# Reading a nanobody interface on a RelE/ParE family toxin

The target is a type II toxin-antitoxin system RelE/ParE family toxin from Actinomycetota.

Target: MGRGRGRIAQPLSVTRRVIIRPAAEQDITDAVDWYAGRAPEQIGRFLDELAAAVTRSAESPRLFRTVHREVRRAALRVFPYFVWFVLDDDADLVRVIAVTHYRRDPAVVRSRLEG

Starting nanobody, numbered sequentially along the chain: EVQLVESGGGLVQPGGSLRLSCAASGRTSSVFLFAWFRQAPGQEREFVAGILQRNGGTLYADSVRGRFTNSRDNSKNTLYLQMNSLRAEDTAVYYCAAVTIQDWINGPPGRKGGYWGQGTLVTVSS

A model of the two together, with the target as the first chain:
Amino acid sequence: MGRGRGRIAQPLSVTRRVIIRPAAEQDITDAVDWYAGRAPEQIGRFLDELAAAVTRSAESPRLFRTVHREVRRAALRVFPYFVWFVLDDDADLVRVIAVTHYRRDPAVVRSRLEG
Amino acid sequence: EVQLVESGGGLVQPGGSLRLSCAASGRTSSVFLFAWFRQAPGQEREFVAGILQRNGGTLYADSVRGRFTNSRDNSKNTLYLQMNSLRAEDTAVYYCAAVTIQDWINGPPGRKGGYWGQGTLVTVSS
Repeated sequence: MGRGRGRIAQPLSVTRRVIIRPAAEQDITDAVDWYAGRAPEQIGRFLDELAAAVTRSAESPRLFRTVHREVRRAALRVFPYFVWFVLDDDADLVRVIAVTHYRRDPAVVRSRLEG
Repeated sequence: EVQLVESGGGLVQPGGSLRLSCAASGRTSSVFLFAWFRQAPGQEREFVAGILQRNGGTLYADSVRGRFTNSRDNSKNTLYLQMNSLRAEDTAVYYCAAVTIQDWINGPPGRKGGYWGQGTLVTVSS
């Protein structure tokens, strides 16, 4: 139904809704702060690739096998980060629960599944 | 609950300059990025430039890098877009927007137009 032009119109109705959970929003903010101090020219590309990874997760979540319980993981193409998400089939929804650098201990992701 | 008011659009010759202003009011603490978007006739709205709320870092679309400069005057809560070396293809309605992380990742800002200004027309014509 959301077909049309403009910023709020959905392109085609093939993409699940995505919720970025507050802890994942903080992860993104932290990553951007890190790049702002070291390679500010990379922030735009990082954010674009992050959005692309989230889009891929929402369009075809089952192509990303579960790595712990219901949690799935999508890698950014150039940046060394994972998008961690869960698929809620009942609500046709993807929840992004974490965005972490490859070297971060995945225990942080497990702790977020409880709440 | 962010209100945005743009000004500064107008008619300018190619190679000329314009400075756009965006007065922001309301609660800006949840804003991830203040951004300029533009929409030319028959085209979708596209990102032009942005300033990160938390650290002031600037982002630019490739088509404007080196020609446009984004800045913020925190004492006036006002954002500026200095546009130099203007070209005919820069002709568009320019919008100021307050963008959350959710909005950026999922596409354009949400359906509440209260996070967008009314737009200001920039015409670059010989």

Every structure and every binding effect described here was computed from structure-based predictions; none was measured.

## The middle of CDR2

The first variant carried L52I + G57A, both in the binder's CDR2. In the starting design, L52 packed against the target's V32 and I43, while G57 made no steady contact. Predicted binding was stronger than for the start, so both mutations were carried forward into a new running best. The pose shifted a little: I52 kept V32 but gave up I43, and A57 now lightly touched the target's A36 and I43. The small nonpolar side chain gained at 57 may have helped, but the pair was not tested separately.

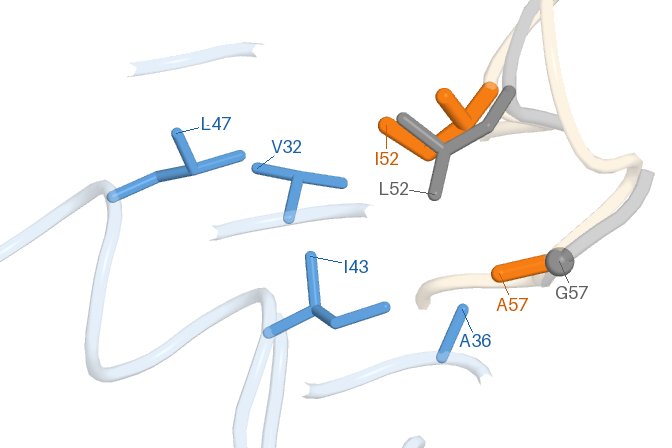
Close-up of L52I and G57A near the target's V32, A36, I43 and L47, with old side chains in gray, new ones in orange and target residues in blue. Throughout, dashed lines are the polar contacts of just the one model drawn; a bond that most other predictions lack is treated as absent in the text.

## The CDR3 loop

The next variant combined N106S + P108I + P109I, all in CDR3. N106 had hydrogen-bonded to the backbone of the target's V18 and packed on that residue; the two prolines had no steady contact. Computed binding was essentially unchanged, and the running best stayed as it was. S106 still packed on V18 but lost the hydrogen bond, I108 brushed P11, and I109 settled on I8. Elsewhere, the binder's I105 lost its contact with A51. Perhaps the new nonpolar contacts offset what was lost, leaving no net change.

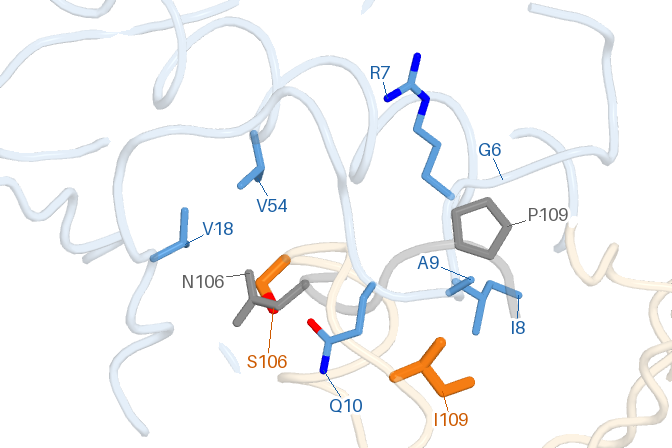
Close-up of N106S and P109I, with target residues including I8, Q10, V18 and V54.

## CDR2 and CDR3 together

Next came I52R + L59K, two positively charged side chains in place of nonpolar ones in CDR2. I52 had packed on the target's V32, and L59 on I43 and G44. This variant was predicted to bind far more weakly, and it was set aside. The modelled pose was a different one, in which R52 formed a salt bridge with D33 and K59 lay against A36. The likely cost was the loss of nonpolar contact with V32 and I43, which one salt bridge did not repay.

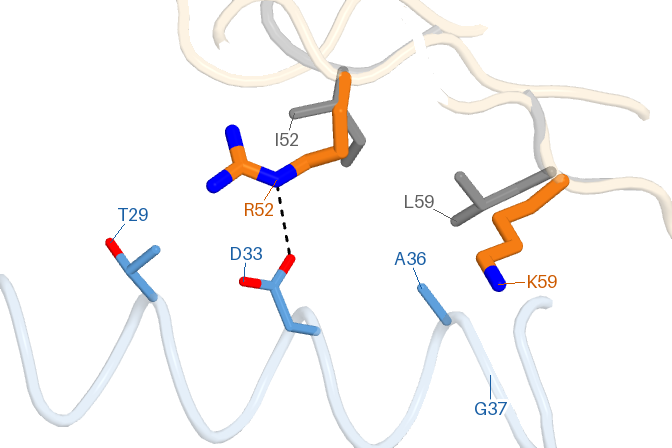
Close-up of L59K and I52R, the old binder laid onto the new pose, with the target's T29, D33, A36 and G37.

The following variant joined I52T + R54S + Q102R + P108L. In the running best, I52 packed on V32; R54 packed on T29 and D33 and made a salt bridge with D33; Q102 packed on I20 and hydrogen-bonded to its backbone; P108 touched nothing steadily. The variant scored below the running best in predicted binding, and none of its mutations was kept. T52 only grazed V32, S54 held D33 by a hydrogen bond alone, and neither R102 nor L108 found a steady partner. W104 gained a hydrogen bond to the backbone of L47, but L59 lost G44 and N106 stopped packing on V18. The lost contacts at 52, 54 and 102 fit the weaker prediction, though their shares cannot be separated.

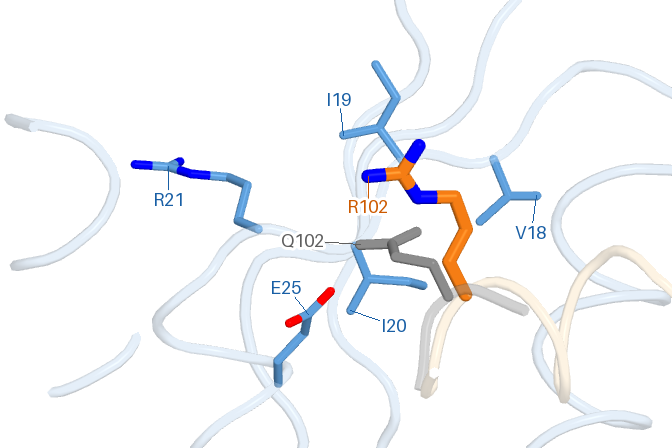
Close-up of Q102R, with the target's V18, I19, I20, R21 and E25.

Then A57I + W104I placed isoleucine in both CDR2 and CDR3. A57 had lightly touched the target's A36 and I43, and W104 had packed on L47. The predicted effect was negative, so the running best did not change. I57 packed firmly on A36 and I43, whereas I104 lost L47 and merely skimmed A51. Since position 57 gained contact, the loss of the large aromatic ring at 104 is the likelier cause, but the variant does not prove it.

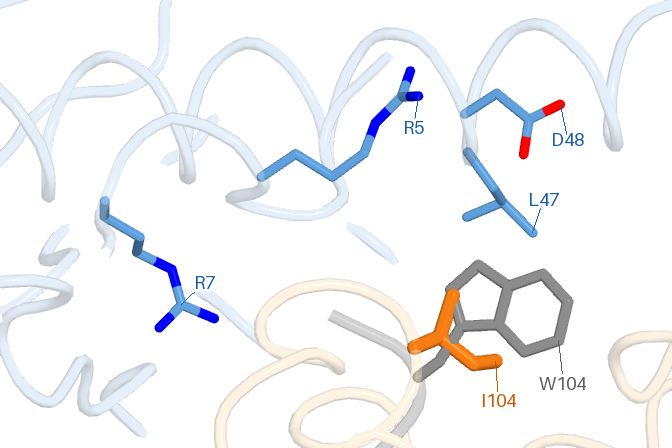
Close-up of W104I, with the target's R5, R7, L47 and D48.

I101A + P108G trimmed two CDR3 side chains. I101 had packed on the target's E25 and I28; P108 had no steady contact. Computed binding went down, and both mutations were dropped. A101 kept E25 but lost I28, and G108 still touched nothing steadily. As the pose shifted, F32 reached I28 and R54 formed a salt bridge with D30, but L59 lost G44 and W104 lost L47. A plausible reason is that alanine is too small to cover I28.

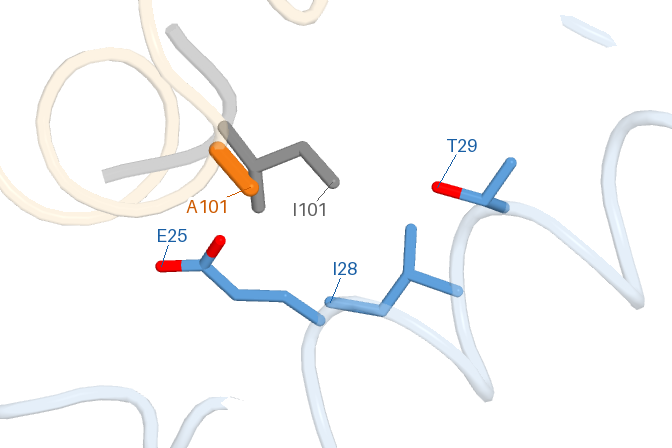
Close-up of I101A, with the target's E25, I28 and T29.

A broader change followed: I52P + R54W + I101K + N106G. The residues replaced had touched V32 (I52), T29 and D33 (R54), E25 and I28 (I101), and V18 (N106, by packing and a hydrogen bond to its backbone). Predicted binding was much weaker, and the running best stood. In a different pose, P52 packed on T29, W54 spread over E25, Q26 and T29, K101 kept only E25, and G106 had no steady contact. Losing nonpolar contact with V32 and I28 may explain part of the drop, but four mutations in a new pose cannot be untangled.

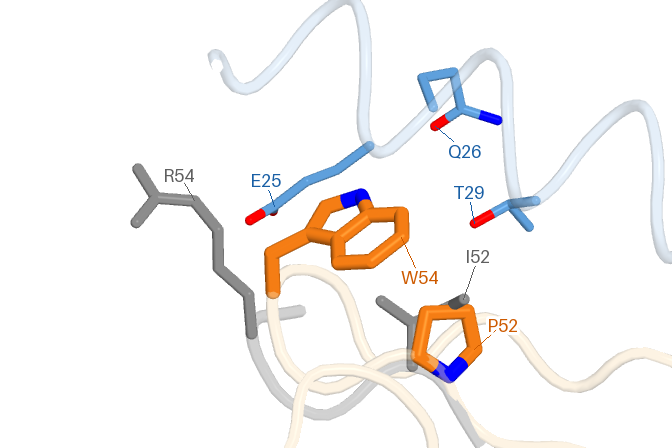
Close-up of R54W and I52P, the old binder laid onto the new pose, with the target's E25, Q26 and T29.

The next variant was I101R + I105M + P108I. I101 had packed on the target's E25 and I28, and I105 on I20, L50, A51 and V54, while P108 had no steady contact. It was predicted to bind far more weakly, so nothing was carried forward. The model gave no placement reliable enough to read new contacts from, so the drop cannot be traced to any one side chain.

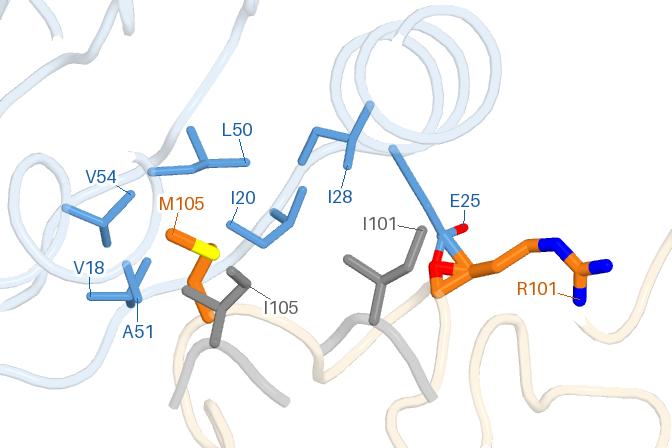
Close-up of I105M and I101R, with target residues including I20, E25, I28, L50 and V54.

## The far end of CDR3

F32W + P109L + K112V paired a CDR1 mutation with two late in CDR3. F32 had packed on the target's V32 and L47; P109 and K112 had made no steady contact. The predicted effect was close to nil, and the running best was retained. W32 kept L47 but not V32, L109 packed on V18, T55 and A58, and V112 remained without a partner. The binder's R111 gained R17 and a hydrogen bond to the backbone of R16, while L59 lost G44 and N106 lost its packing on V18. Gains and losses may roughly have cancelled.

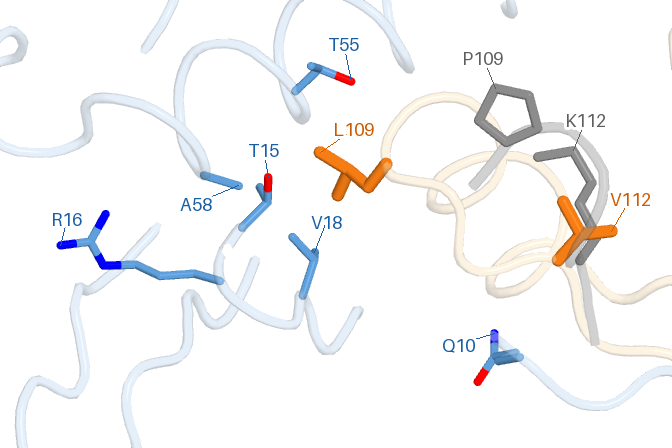
Close-up of P109L and K112V, the old binder laid onto the new pose, with target residues including T15, V18, T55 and A58.

The same stretch changed again in P108F + P109T + K112F, at three positions that had no steady contact in the running best. Computed binding again held level, and the running best was unchanged. F108 packed on the target's A51 and T109 on T15, but F112 touched nothing steadily. R111 picked up R17 and a hydrogen bond to the backbone of T15; F32 lost V32, and L59 lost G44. Once more, contacts added at this end came with losses elsewhere, which may be why they brought no net gain.

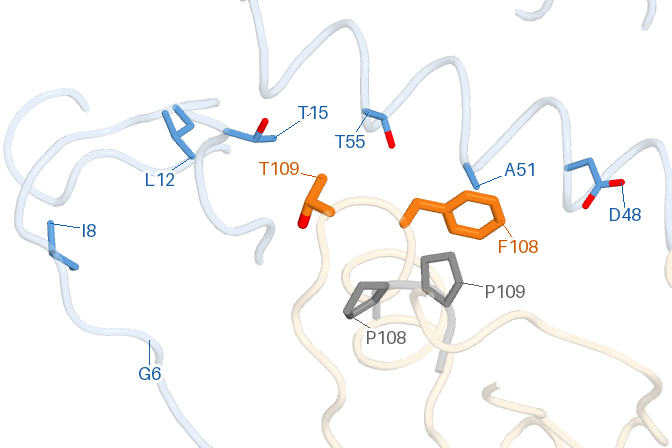
Close-up of P108F and P109T, with target residues including I8, T15, D48, A51 and T55.

## Across all three loops

F32R + N55I + L59F + G107D touched every CDR. F32 had packed on the target's V32 and L47, L59 on I43 and G44, and N55 on A36 with a hydrogen bond to D33; G107 had only grazed Q10. Predicted binding fell sharply, and the variant was rejected. No trustworthy pose emerged, so its contacts explain nothing. Putting a charge where F32 met nonpolar residues is one possible cause among four mutations.

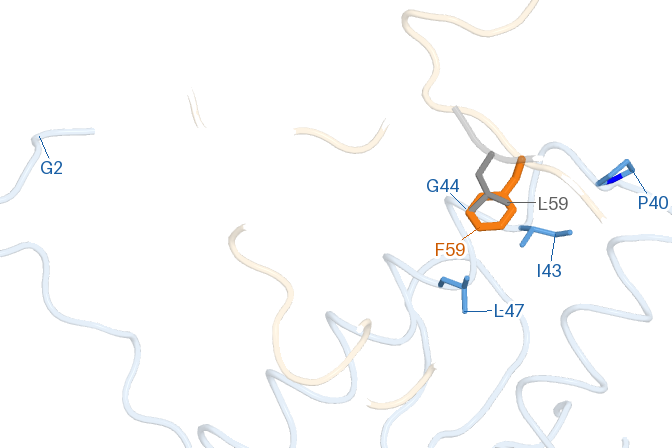
Close-up of L59F, with the target's G2, P40, I43, G44 and L47.

Next, L59Y + G107R + R111Y were combined. L59 had packed on I43 and G44, G107 had grazed Q10, and R111 had no steady contact. This variant scored far below the running best in predicted binding and was not kept. Y59 held G44 but lost I43, R107 formed a salt bridge with the target's D48, and Y111 found no steady partner. R54 no longer packed on D33, nor N106 on V18. Lost nonpolar contact with I43 is a likely contributor, and the new salt bridge did not make up the difference.

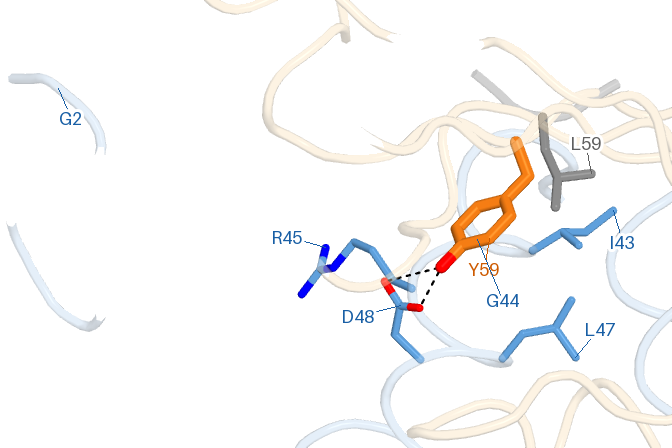
Close-up of L59Y, with target residues including I43, G44, L47 and D48.

L33I + R54S + I101L followed. L33 had no steady target contact, R54 packed on T29 and D33 with a salt bridge to D33, and I101 packed on E25 and I28. The variant was predicted to bind more tightly and became the running best, with all three mutations carried forward. I33 still touched nothing steadily, S54 kept only a hydrogen bond to D33, and L101 held the same two residues as before. F32 lost V32, and W104's contact with L47 became slight. These contacts do not explain the improvement, and no single mutation can be credited.

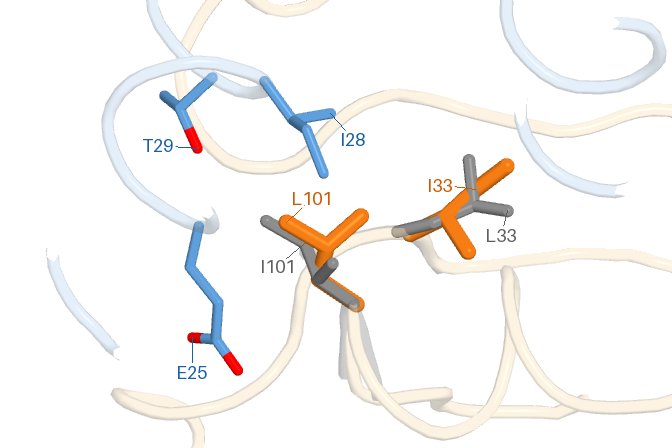
Close-up of I101L and L33I, with the target's E25, I28 and T29.

The next variant was S54T + W104I + I105V. S54 had hydrogen-bonded to D33, W104 had lightly touched L47, and I105 had packed on I20, L50 and V54. Computed binding dropped by a large margin, leaving the running best in place. T54 packed on T29 without the bond to D33, I104 just reached A51, and V105 lost L50. F32 regained V32, but N55 lost A36. Valine's smaller size fits the lost contact with L50, though the other two mutations may also have contributed.

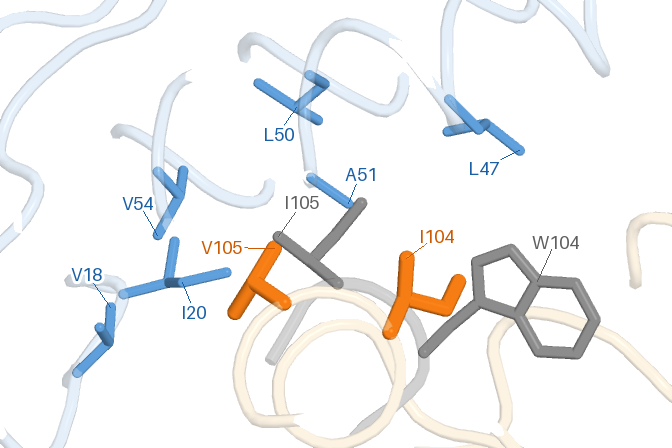
Close-up of I105V and W104I, with target residues including I20, L47, L50, A51 and V54.

I52L + N55G + A57G + L101F came next. I52 had packed on V32; N55 had packed on A36 and hydrogen-bonded to D33; A57 had lightly touched A36 and I43; L101 had packed on E25 and I28. The predicted effect was strongly negative, so all four were discarded. L52 and F101 kept their predecessors' contacts, but both glycines left their positions without any steady ones. F32 gained I28 and W104 packed on L47, while S54 lost D33 and Q102 lost I19 and its hydrogen bond to the backbone of I20. Glycine has no side chain to replace those contacts, a probable part of the loss.

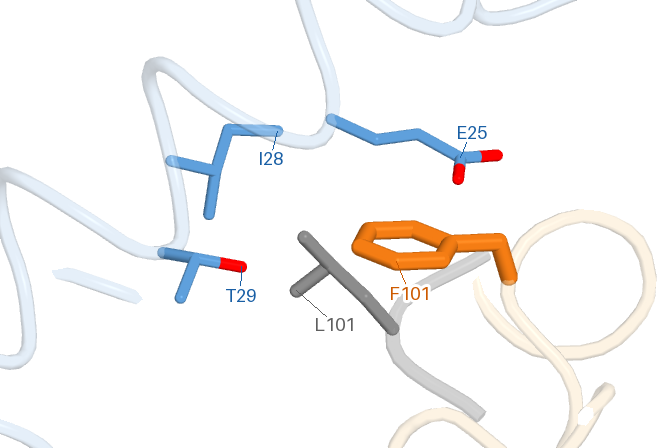
Close-up of L101F, with the target's E25, I28 and T29.

A57V + V99A + N106T + G113A was then tried. A57 had lightly touched A36 and I43, and N106 had packed on V18 and hydrogen-bonded to its backbone; V99 and G113 had no steady contact. Predicted binding was stronger, and all four mutations entered the running best. V57 packed firmly on A36 and I43. T106 packed on V18 and I20 without the former hydrogen bond, and positions 99 and 113 stayed out of steady contact. I52 lost V32, and both S54 and N55 lost their hydrogen bonds to D33. Fuller nonpolar contact at 57 is a reasonable partial explanation, but the mutations were not separated.

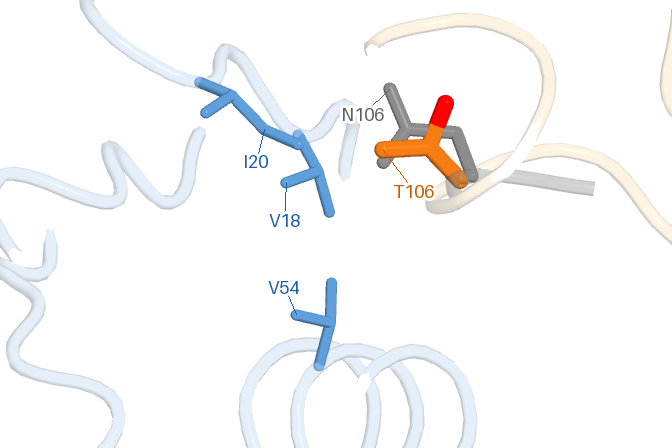
Close-up of N106T, with the target's V18, I20 and V54.

Finally, L59I + L101I + I105W + K112S were joined. L59 had packed on I43 and G44, L101 on E25 and I28, and I105 on I20, L50 and V54, while K112 had grazed A51. The variant was predicted to bind much more weakly than the running best, which therefore stood. I59 lost I43, I101 added I20, and S112 had no steady contact. W105 packed on I28, L47, L50 and A51 and hydrogen-bonded to the backbone of L47, but gave up I20 and V54. S54 and N55 regained hydrogen bonds to D33, and V57 gained P40. With so many contacts gained, the contact pattern does not account for the size of the drop.

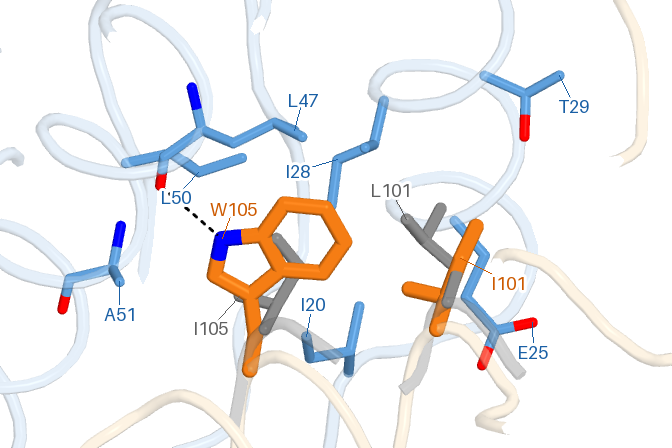
Close-up of I105W and L101I, with target residues including I20, E25, I28, L47 and L50.

## The resulting design

The overall best was the variant that introduced A57V + V99A + N106T + G113A, on top of the mutations already carried forward. Its predicted binding was far stronger than the start's, and its interface was modelled with confidence.

Final design: EVQLVESGGGLVQPGGSLRLSCAASGRTSSVFIFAWFRQAPGQEREFVAGIIQSNGVTLYADSVRGRFTNSRDNSKNTLYLQMNSLRAEDTAVYYCAAATLQDWITGPPGRKAGYWGQGTLVTVSS

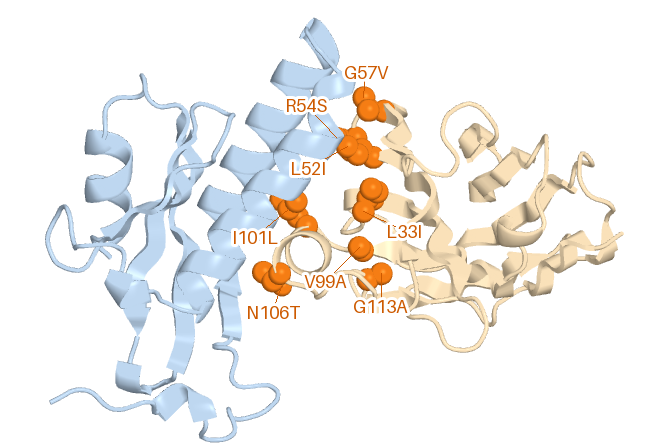
The whole final complex, with the target in pale blue, the binder in pale orange and the side chains that differ from the start shown as orange spheres.

## What this target wants from a binder

The predictions favor a mostly nonpolar binder surface against the target's helices and the strand at V18 to I20. At position 59, leucine covers I43 and G44; lysine, phenylalanine, tyrosine and isoleucine all appeared in much weaker variants, though always with other mutations. At 105, isoleucine packs on I20, L50 and V54, and methionine, valine and tryptophan fared no better in their own combinations. At 101, a medium-sized nonpolar side chain suits E25 and I28: leucine sits in the best design, while alanine, lysine and arginine came with losses.

Position 57 favors a small, branched nonpolar residue such as valine against A36 and I43. Position 106 tolerated serine and accepted threonine, while glycine appeared only in a much weaker group. Q102 is worth keeping for its hydrogen bonds to the backbone of V18 and I20. Keep an aromatic residue at 32, where tryptophan was tolerated, and treat W104 with caution, since both variants replacing it with isoleucine lost predicted binding.

Avoid assuming that a new salt bridge pays for lost nonpolar contact: those with D33 and D48 appeared in much weaker variants, and the best design lacks R54's original one. Avoid, too, counting contacts as if they were affinity. Additions at 108 and 109 brought no clear gain, and the tryptophan at 105 gained several contacts in a variant that was still predicted to be much weaker. Because most mutations were tested in groups, these are preferences to test one at a time, not settled rules.